Q: The target is a DUF7008 domain-containing protein from Actinomycetes.

Target sequence: MIALQEELDWQVYRLYDLLADELTAPAEVVPELKLGERAFEIVLARRIAAGEAESEWFVRHRSTPITELPEHWPAEYRAVVEKRIAVIESNRSLALIERPECKRRWSTEG

Starting minibinder: NLSKEEKVKFVERLLYMYYRLIRKSNPNLSDKELKKRFEKVHKEIEKEFGVKIDKVKQAMLFIEVIRAAQ

The predicted pose of the binder on its target:
């Protein structure tokens, strides 16, 4: 579920031309993800560890912050996530949307 | 009359409502086909209200609709 949602979000970013290149992963390499393992969460965790940000996101969602990609992820998936992280850090549109503020809005129950 | 910001927020809510209806009426459309349906309504509403909704916001609306349909 978490992994499917992550791939759908990144597919939509390409669909709306926020990205020049496709940054989705083939279904066969997408691992199960735990809370805290989405690209924006890794970026957020790294910023908190560096003293560049503060957030109650991980406490509020009972998720574990990680700053390194798990070694058990398929190599192809890790490569995709590294690109996602780089884009979040360098692309203004993705920096605006891959944020806790935006993800809270999407987490509201329907 | 509404400010520019108020018009944009109103249009965003209106688009969300129409997108929800389109999604519910078309549960089997691919994301690409669904986006085409949204674009038709989007262009009509932007023209009617004289506003522009940027691509980031459009992507967010799409994601919100897909999540709400689950």
């Amino acid at each position: 579920m978490i992994a499917l949602q992550e791939e759908l979000d990144w597919q939509v970013y390409r669909l709306y031309d926020l990205l020049a290149d496709e940054l989705t992963a083939p279904a066969e390499v997408v691992p199960e993800l735990k809370l805290g393992e989405r690209a924006f969460e890794i970026v957020l965790a790294r910023r908190i560890a560096a003293g560049e940000a503060e957030s109650e996101w991980f406490v509020r969602h009972r998720s574990t912050p990680i700053t390194e990609l798990p070694e058990h992820w398929p190599a192809e998936y890790r490569a995709v996530v590294e690109k996602r992280i780089a884009v979040i850090e360098s692309n203004r549109s993705l920096a605006l949307i891959e944020r806790p503020e935006c993800k809270r809005r999407w987490s509201t129950e329907g | 009359n509404l400010s520019k910001e108020e018009k944009v927020k109103f249009v965003e809510r209106l688009l969300y409502m129409y997108y929800r209806l389109i999604r519910k009426s078309n549960p089997n459309l691919s994301d690409k086909e669904l986006k085409k349906r949204f674009e038709k309504v989007h262009k009509e509403i932007e023209k009617e209200f004289g506003v522009k909704i940027d691509k980031v916001k459009q992507a967010m609306l799409f994601i919100e609709v897909i999540r709400a349909a689950q």

All structures and outcomes here come from computation, not experiment.

Can Phe38→Met/Lys57→Ala/Ala59→Thr/Phe62→Leu in the binder be regarded as beneficial for engaging the target?

A: No, it is predicted to be detrimental, so the starting design remains the parent. On the binder's third helix, Phe62 lies against target Val12, Leu15 and Tyr16, and Ala59 against the same tyrosine. Phe38, on the second helix, only grazes it, while Lys57 sits near the like-charged target Arg105. The variant cannot be placed reliably, and no single swap can be blamed.

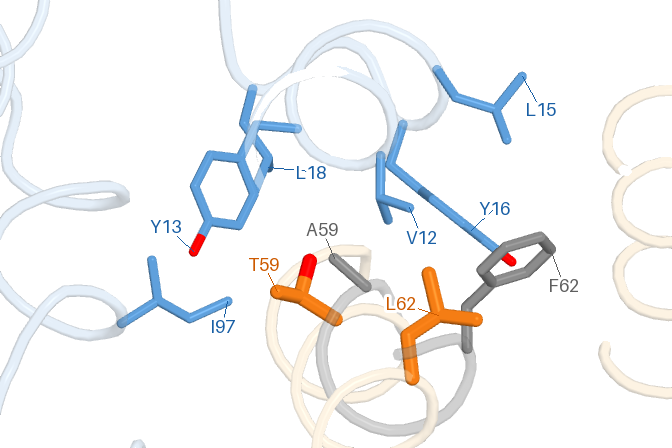
Ala59→Thr/Phe62→Leu laid onto the parent's pose near target Val12, Leu15 and Tyr16, with old side chains gray, new ones orange and target residues blue. Throughout, dashed lines are the polar contacts of just the one model drawn; the discussion ignores those that don't recur across predictions.

Q: Does Asp31→Leu/Glu64→Met strengthen or weaken the complex?

A: It is predicted to strengthen it, and becomes the parent. On the second helix, Leu31 replaces a hydrogen bond to target Gln11 with nonpolar contact. On the third, Met64 keeps the glutamate's contact with target Trp106 and also reaches Glu109. Both swaps remove a charge that may be costly to bury, though their shares are unknown. Binder Lys55 meanwhile leaves target Leu18.

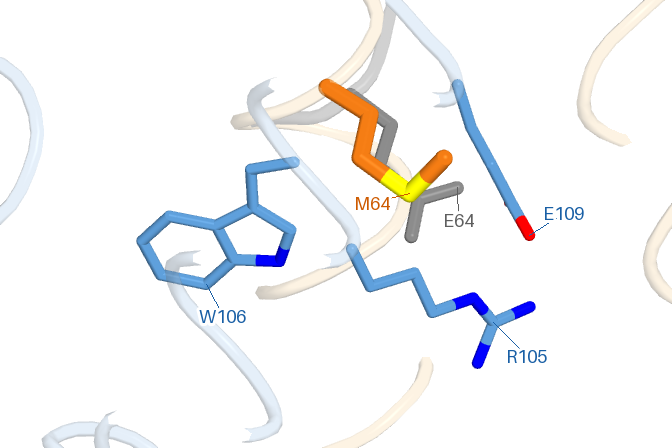
Glu64→Met beside target Arg105, Trp106 and Glu109.

Q: Would the Val56→Tyr/Arg67→Phe variant bind weaker than the parent, or stronger?

A: Much weaker, the prediction says, with no dependable binding arrangement. In the parent, Val56 nestles against target Ser93 and Ile97, where tyrosine may be too large. Arg67, late in the third helix, touches target Gln5 and Trp106 and forms a salt bridge with Asp9 that phenylalanine cannot make. Either swap could be responsible.

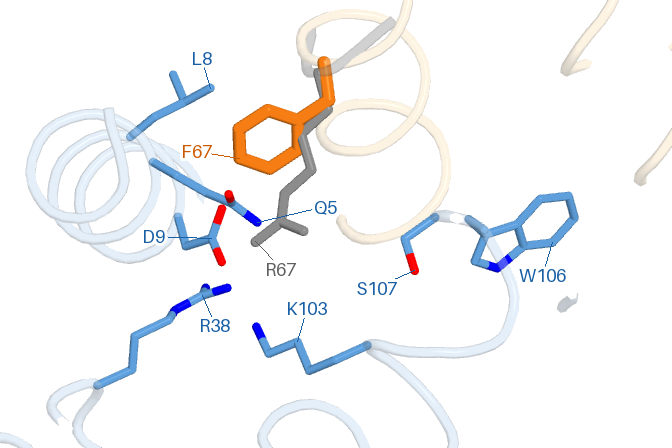
Arg67→Phe among target Gln5, Asp9, Arg38, Lys103 and Trp106.

Q: Where does Phe62→His land relative to the parent?

A: Above it in predicted binding, so it is carried forward. Histidine gives up the contact with target Leu15 but stays against Val12 and Tyr16, and adds a hydrogen bond to that tyrosine. A ring with a polar nitrogen seems to suit this spot better than a purely hydrophobic one. Binder Leu31 also gains contact with target Val12.

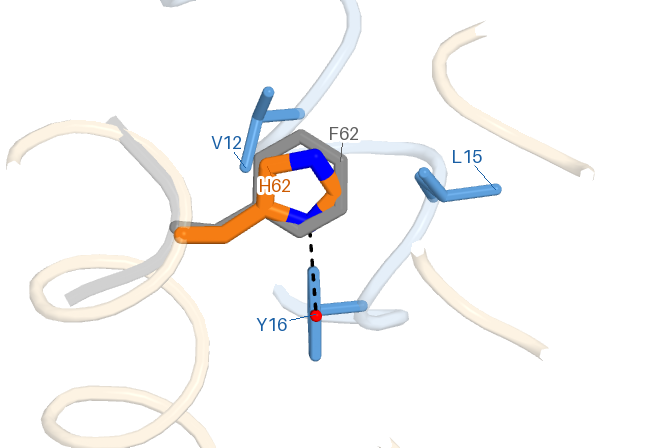
Phe62→His beside target Val12, Leu15 and Tyr16.

Q: What effect does Lys35→Thr/Met64→Val/Ile66→Gly/Arg67→Glu have on how well the binder recognises the target?

A: Predicted recognition improves, making this the new parent. Arg67 paired with target Asp9 but sat near the positive Lys103. Glu67 reverses that: it lies close to the like-charged Asp9, but forms salt bridges with Arg38 and Lys103 and a hydrogen bond to the Arg104 backbone.

Thr35, on the second helix, keeps the lysine's contacts with target Leu15 and Tyr16. Val64 touches Cys102 in place of Trp106 and Glu109, and position 66 is marginal before and after. The charge reversal is a plausible contributor, but this variant does not isolate it.

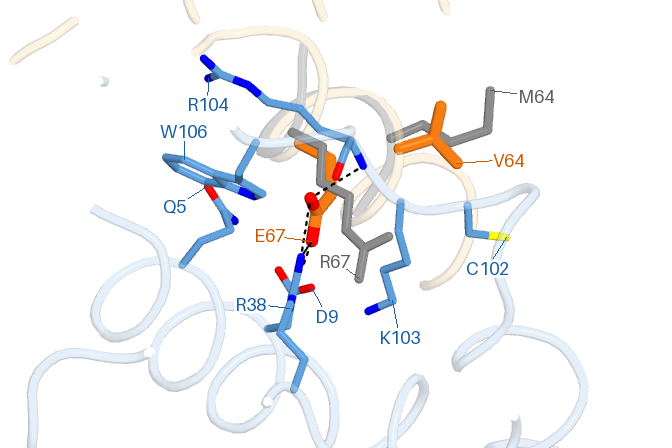
Arg67→Glu/Met64→Val near target Arg38, Cys102, Lys103 and Trp106, with the old binder laid onto the new pose.

Q: How would Lys32→Gly/Lys55→Ile change the interaction?

A: It is expected to weaken it greatly, and the variant finds no credible placement. In the parent, Lys32 rests on target Leu15, and Lys55, on the third helix, forms a salt bridge with Asp17. Glycine removes a side chain and may loosen the second helix, while isoleucine cannot pair with an acid. Both lysines stay.

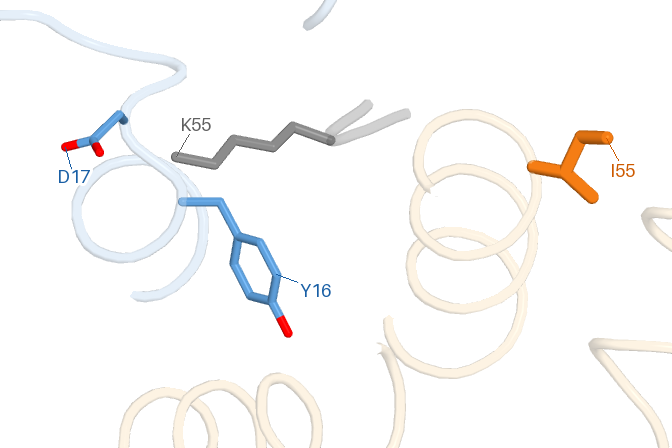
Lys55→Ile laid onto the parent's pose beside target Tyr16 and Asp17.

Q: Can Glu67→Arg alone be regarded as beneficial?

A: No, it is predicted to be strongly detrimental, with no trustworthy complex. Restoring arginine removes the salt bridges to target Arg38 and Lys103 and would put a positive charge beside both. This suggests that Glu67 matters to the present parent, although earlier designs accommodate arginine here.

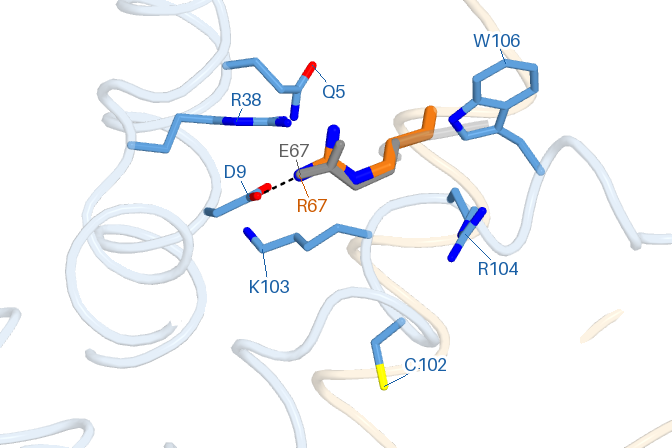
Glu67→Arg among target Asp9, Arg38, Lys103 and Arg104.

Q: Does Val64→Met/Glu67→Trp strengthen or weaken the complex?

A: The modelled complex is stronger, and both swaps are kept. Trp67 forfeits the salt bridges but spreads across target Ile2, Gln5, Asp9 and Arg38, and hydrogen-bonds to Asp9. Its broad, uncharged ring can donate that bond without repelling either kind of charge, which may suit this mixed patch. Met64 leaves target Cys102 and returns to Trp106, so the credit cannot be divided.

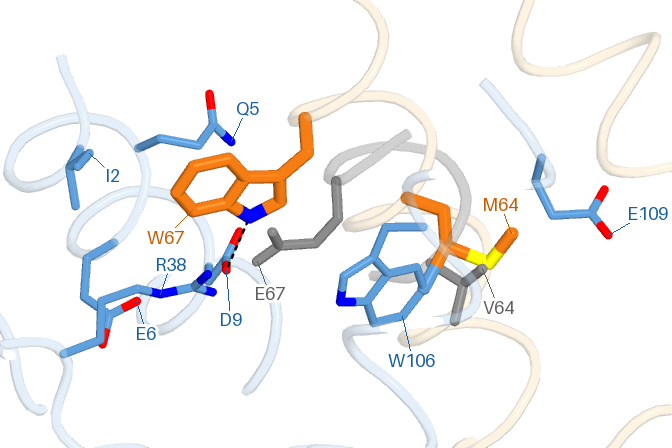
Glu67→Trp/Val64→Met beside target Ile2, Gln5, Asp9, Arg38 and Trp106.

Q: Would the Leu31→Phe/Val56→Ile variant bind weaker than the parent, or stronger?

A: Far weaker, going by the prediction, which leaves its position on the target unresolved. The parent's Leu31 fits against target Gln11, Val12 and Leu15, and Val56 against Ser93, Leu96 and Ile97. Both swaps remain hydrophobic but add bulk, so crowding at one or both sites is a reasonable guess.

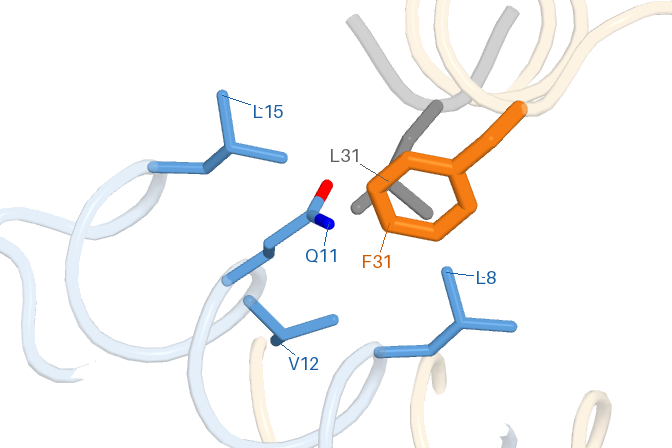
Leu31→Phe beside target Leu8, Gln11, Val12 and Leu15.

Q: Where does Thr35→Lys/Met60→Gln land relative to the parent?

A: Above it in the predictions, and it takes over as parent. Lys35 touches target Leu15 and Tyr16 as threonine does, and Gln60, on the third helix, keeps methionine's contacts with Ile97 and Cys102. Elsewhere, binder Lys55 regains target Leu18 and binder Leu31 loses Leu15. These small shifts do not clearly explain the gain.

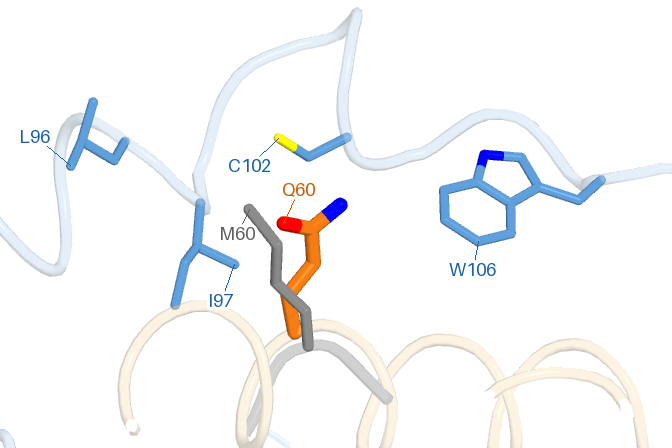
Met60→Gln near target Leu96, Ile97, Cys102 and Trp106.

Q: Could you help me understand the effect of Lys35→Gln on recognition?

A: Predicted recognition looks essentially the same, so Lys35 stays. Glutamine keeps the contacts with target Leu15 and Tyr16 and adds a hydrogen bond to the Leu15 backbone. That bond brings no evident benefit, perhaps because it only replaces one to water. The positive charge appears dispensable here.

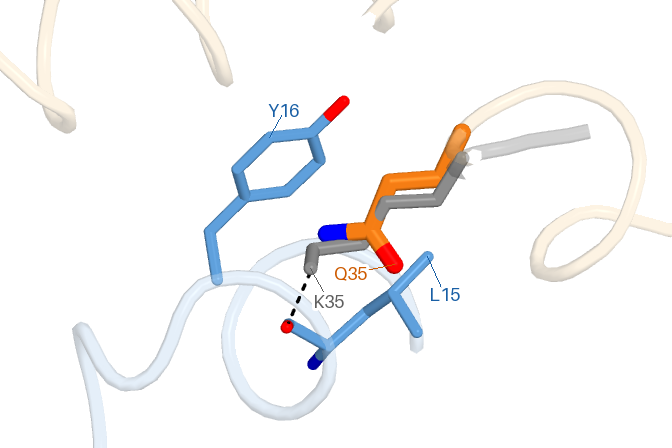
Lys35→Gln beside target Leu15 and Tyr16.

Q: How would Arg20→Gln/Lys32→Arg/Ala59→Leu/Ile63→Leu change the interaction?

A: It would weaken it sharply in the prediction, leaving no convincing complex. In the parent, Arg20 on the first helix only brushes target Thr108, and Lys32 touches Leu15. Ala59 sits against target Tyr16, and Ile63 against Asp9, Val12 and Tyr13. Enlarging the alanine or reshaping the isoleucine could disturb this central fit, but the effects are entangled.

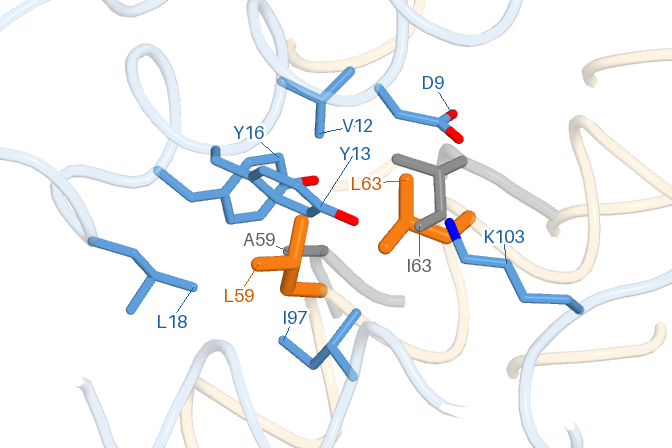
Ile63→Leu/Ala59→Leu near target Asp9, Val12, Tyr13 and Tyr16.

Q: Can His62→Phe/Gly66→Val be regarded as beneficial?

A: No, the computed effect is strongly detrimental. Phe62 recovers contact with target Leu15 but loses the hydrogen bond to Tyr16, in keeping with the earlier preference for histidine. Val66 reaches target Leu8 and may alter how the helix sits. Arg13 and Tyr16 of the binder's first helix also lose target Trp106, and binder Leu31 loses Val12. The new hydrophobic contacts apparently fail to compensate.

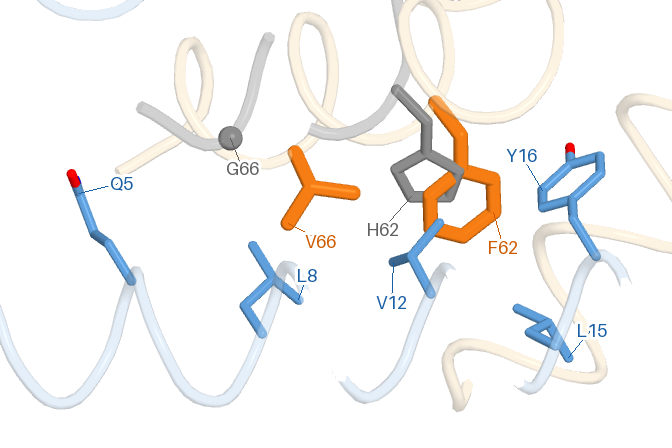
His62→Phe/Gly66→Val beside target Leu8, Val12, Leu15 and Tyr16.

Q: Does Lys55→Gln strengthen or weaken the complex?

A: It is predicted to weaken it greatly. Glutamine exchanges the contact with target Leu18 for a hydrogen bond to the backbone of target Tyr16. Binder Arg13 and Tyr16 again lose target Trp106, and binder Gln60 loses Ile97. Lysine's length and its charge, which pairs with target Asp17 in an earlier parent, may help seat the whole binder.

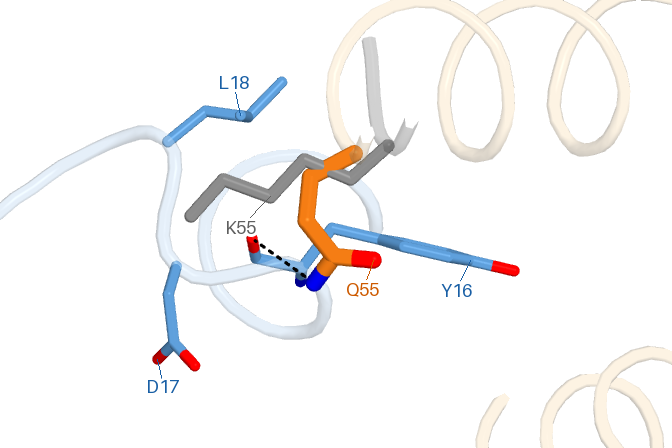
Lys55→Gln beside target Tyr16, Asp17 and Leu18.

Q: Would the Ile63→Phe variant bind weaker than the parent, or stronger?

A: Much weaker, as modelled, and without a reliable placement. Ile63 sits at the heart of the interface against target Asp9, Val12 and Tyr13. Phenylalanine is also hydrophobic, so the likely trouble is shape: its rigid ring may not fit between the helices.

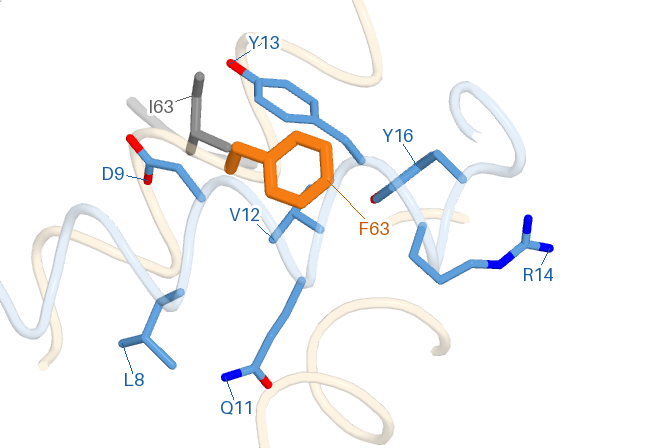
Ile63→Phe laid onto the parent's pose near target Asp9, Val12 and Tyr13.

Q: Where does Phe38→Ile/Ile63→Leu land relative to the parent?

A: Far below it in predicted binding, with no settled arrangement on the target. Phe38 has little contact with target Tyr16 but may support the binder's fold. Leucine matches Ile63 in size but branches differently, which could spoil the fit against target Val12 and Tyr13. Both variants carrying Leu63 fare badly, although neither tests it alone.

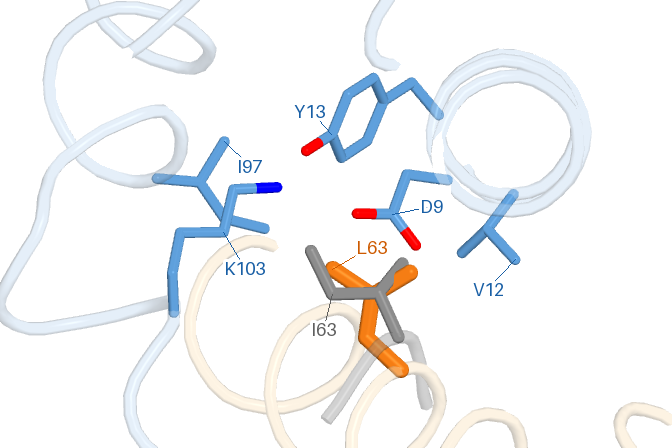
Ile63→Leu near target Asp9, Val12 and Tyr13.

Q: What effect does Glu12→Pro have on recognition?

A: Recognition is predicted to stay about the same, so the parent is retained. Glu12, on the first helix, only skims target Trp106, whereas proline rests against it. Any gain may be offset by proline's tendency to disrupt a helix.

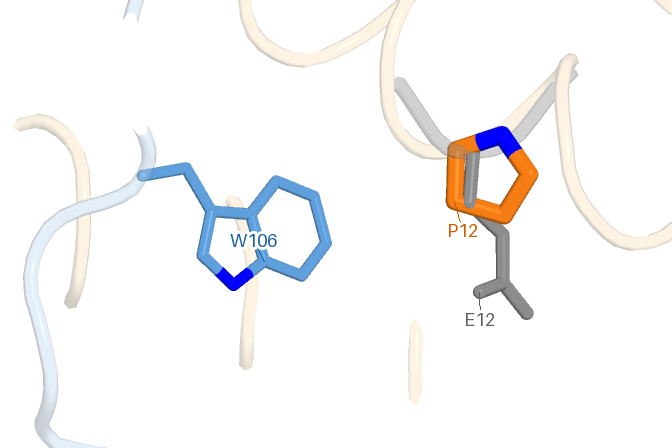
Glu12→Pro beside target Trp106.

Q: Which design comes out best overall?

A: The parent established by Thr35→Lys/Met60→Gln. It has a confidently modelled interface and is predicted to bind far better than the start, from which it differs by Asp31→Leu/Met60→Gln/Phe62→His/Glu64→Met/Ile66→Gly/Arg67→Trp.

Final sequence: NLSKEEKVKFVERLLYMYYRLIRKSNPNLSLKELKKRFEKVHKEIEKEFGVKIDKVKQAQLHIMVGWAAQ

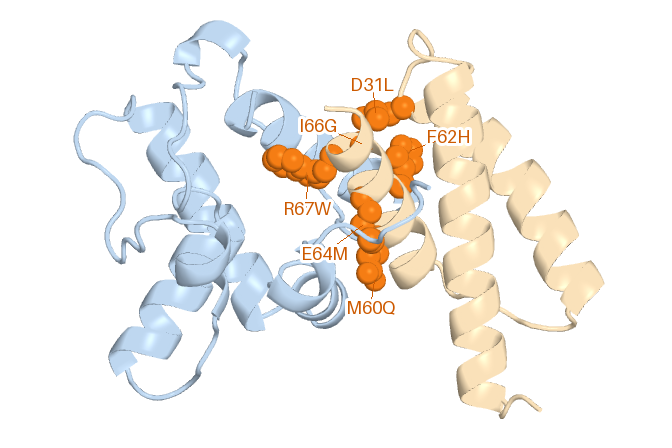
The whole final complex, with the target pale blue, the binder pale orange and side chains that differ from the start as orange spheres.

Q: What does this target want from a binder?

A: The predictions favor a closely fitted third helix, with Ile63 against target Asp9, Val12 and Tyr13, and His62 offering both a ring and a hydrogen bond to target Tyr16. At binder position 67 they favor tryptophan, bonded to target Asp9 and lying against Arg38. Glutamate also serves there, and is preferred to arginine where directly compared. Lys55 is favored beside target Asp17 and Leu18.

With less certainty, since these come from combined swaps, they favor moderate hydrophobic side chains at Leu31 and Val56, small ones at Ala59 and Gly66, and Gln60 against target Ile97 and Cys102. Target Trp106 is covered by binder Met64, together with Arg13, Tyr16 and Leu61. Position 35 accepts lysine or glutamine about equally.

The predictions argue against a bulky ring at 63 or giving up the lysine at 55, and suggest caution over extra bulk at 31, 56 and 59. An added hydrogen bond or hydrophobic contact is not enough in itself, particularly when contacts elsewhere are lost.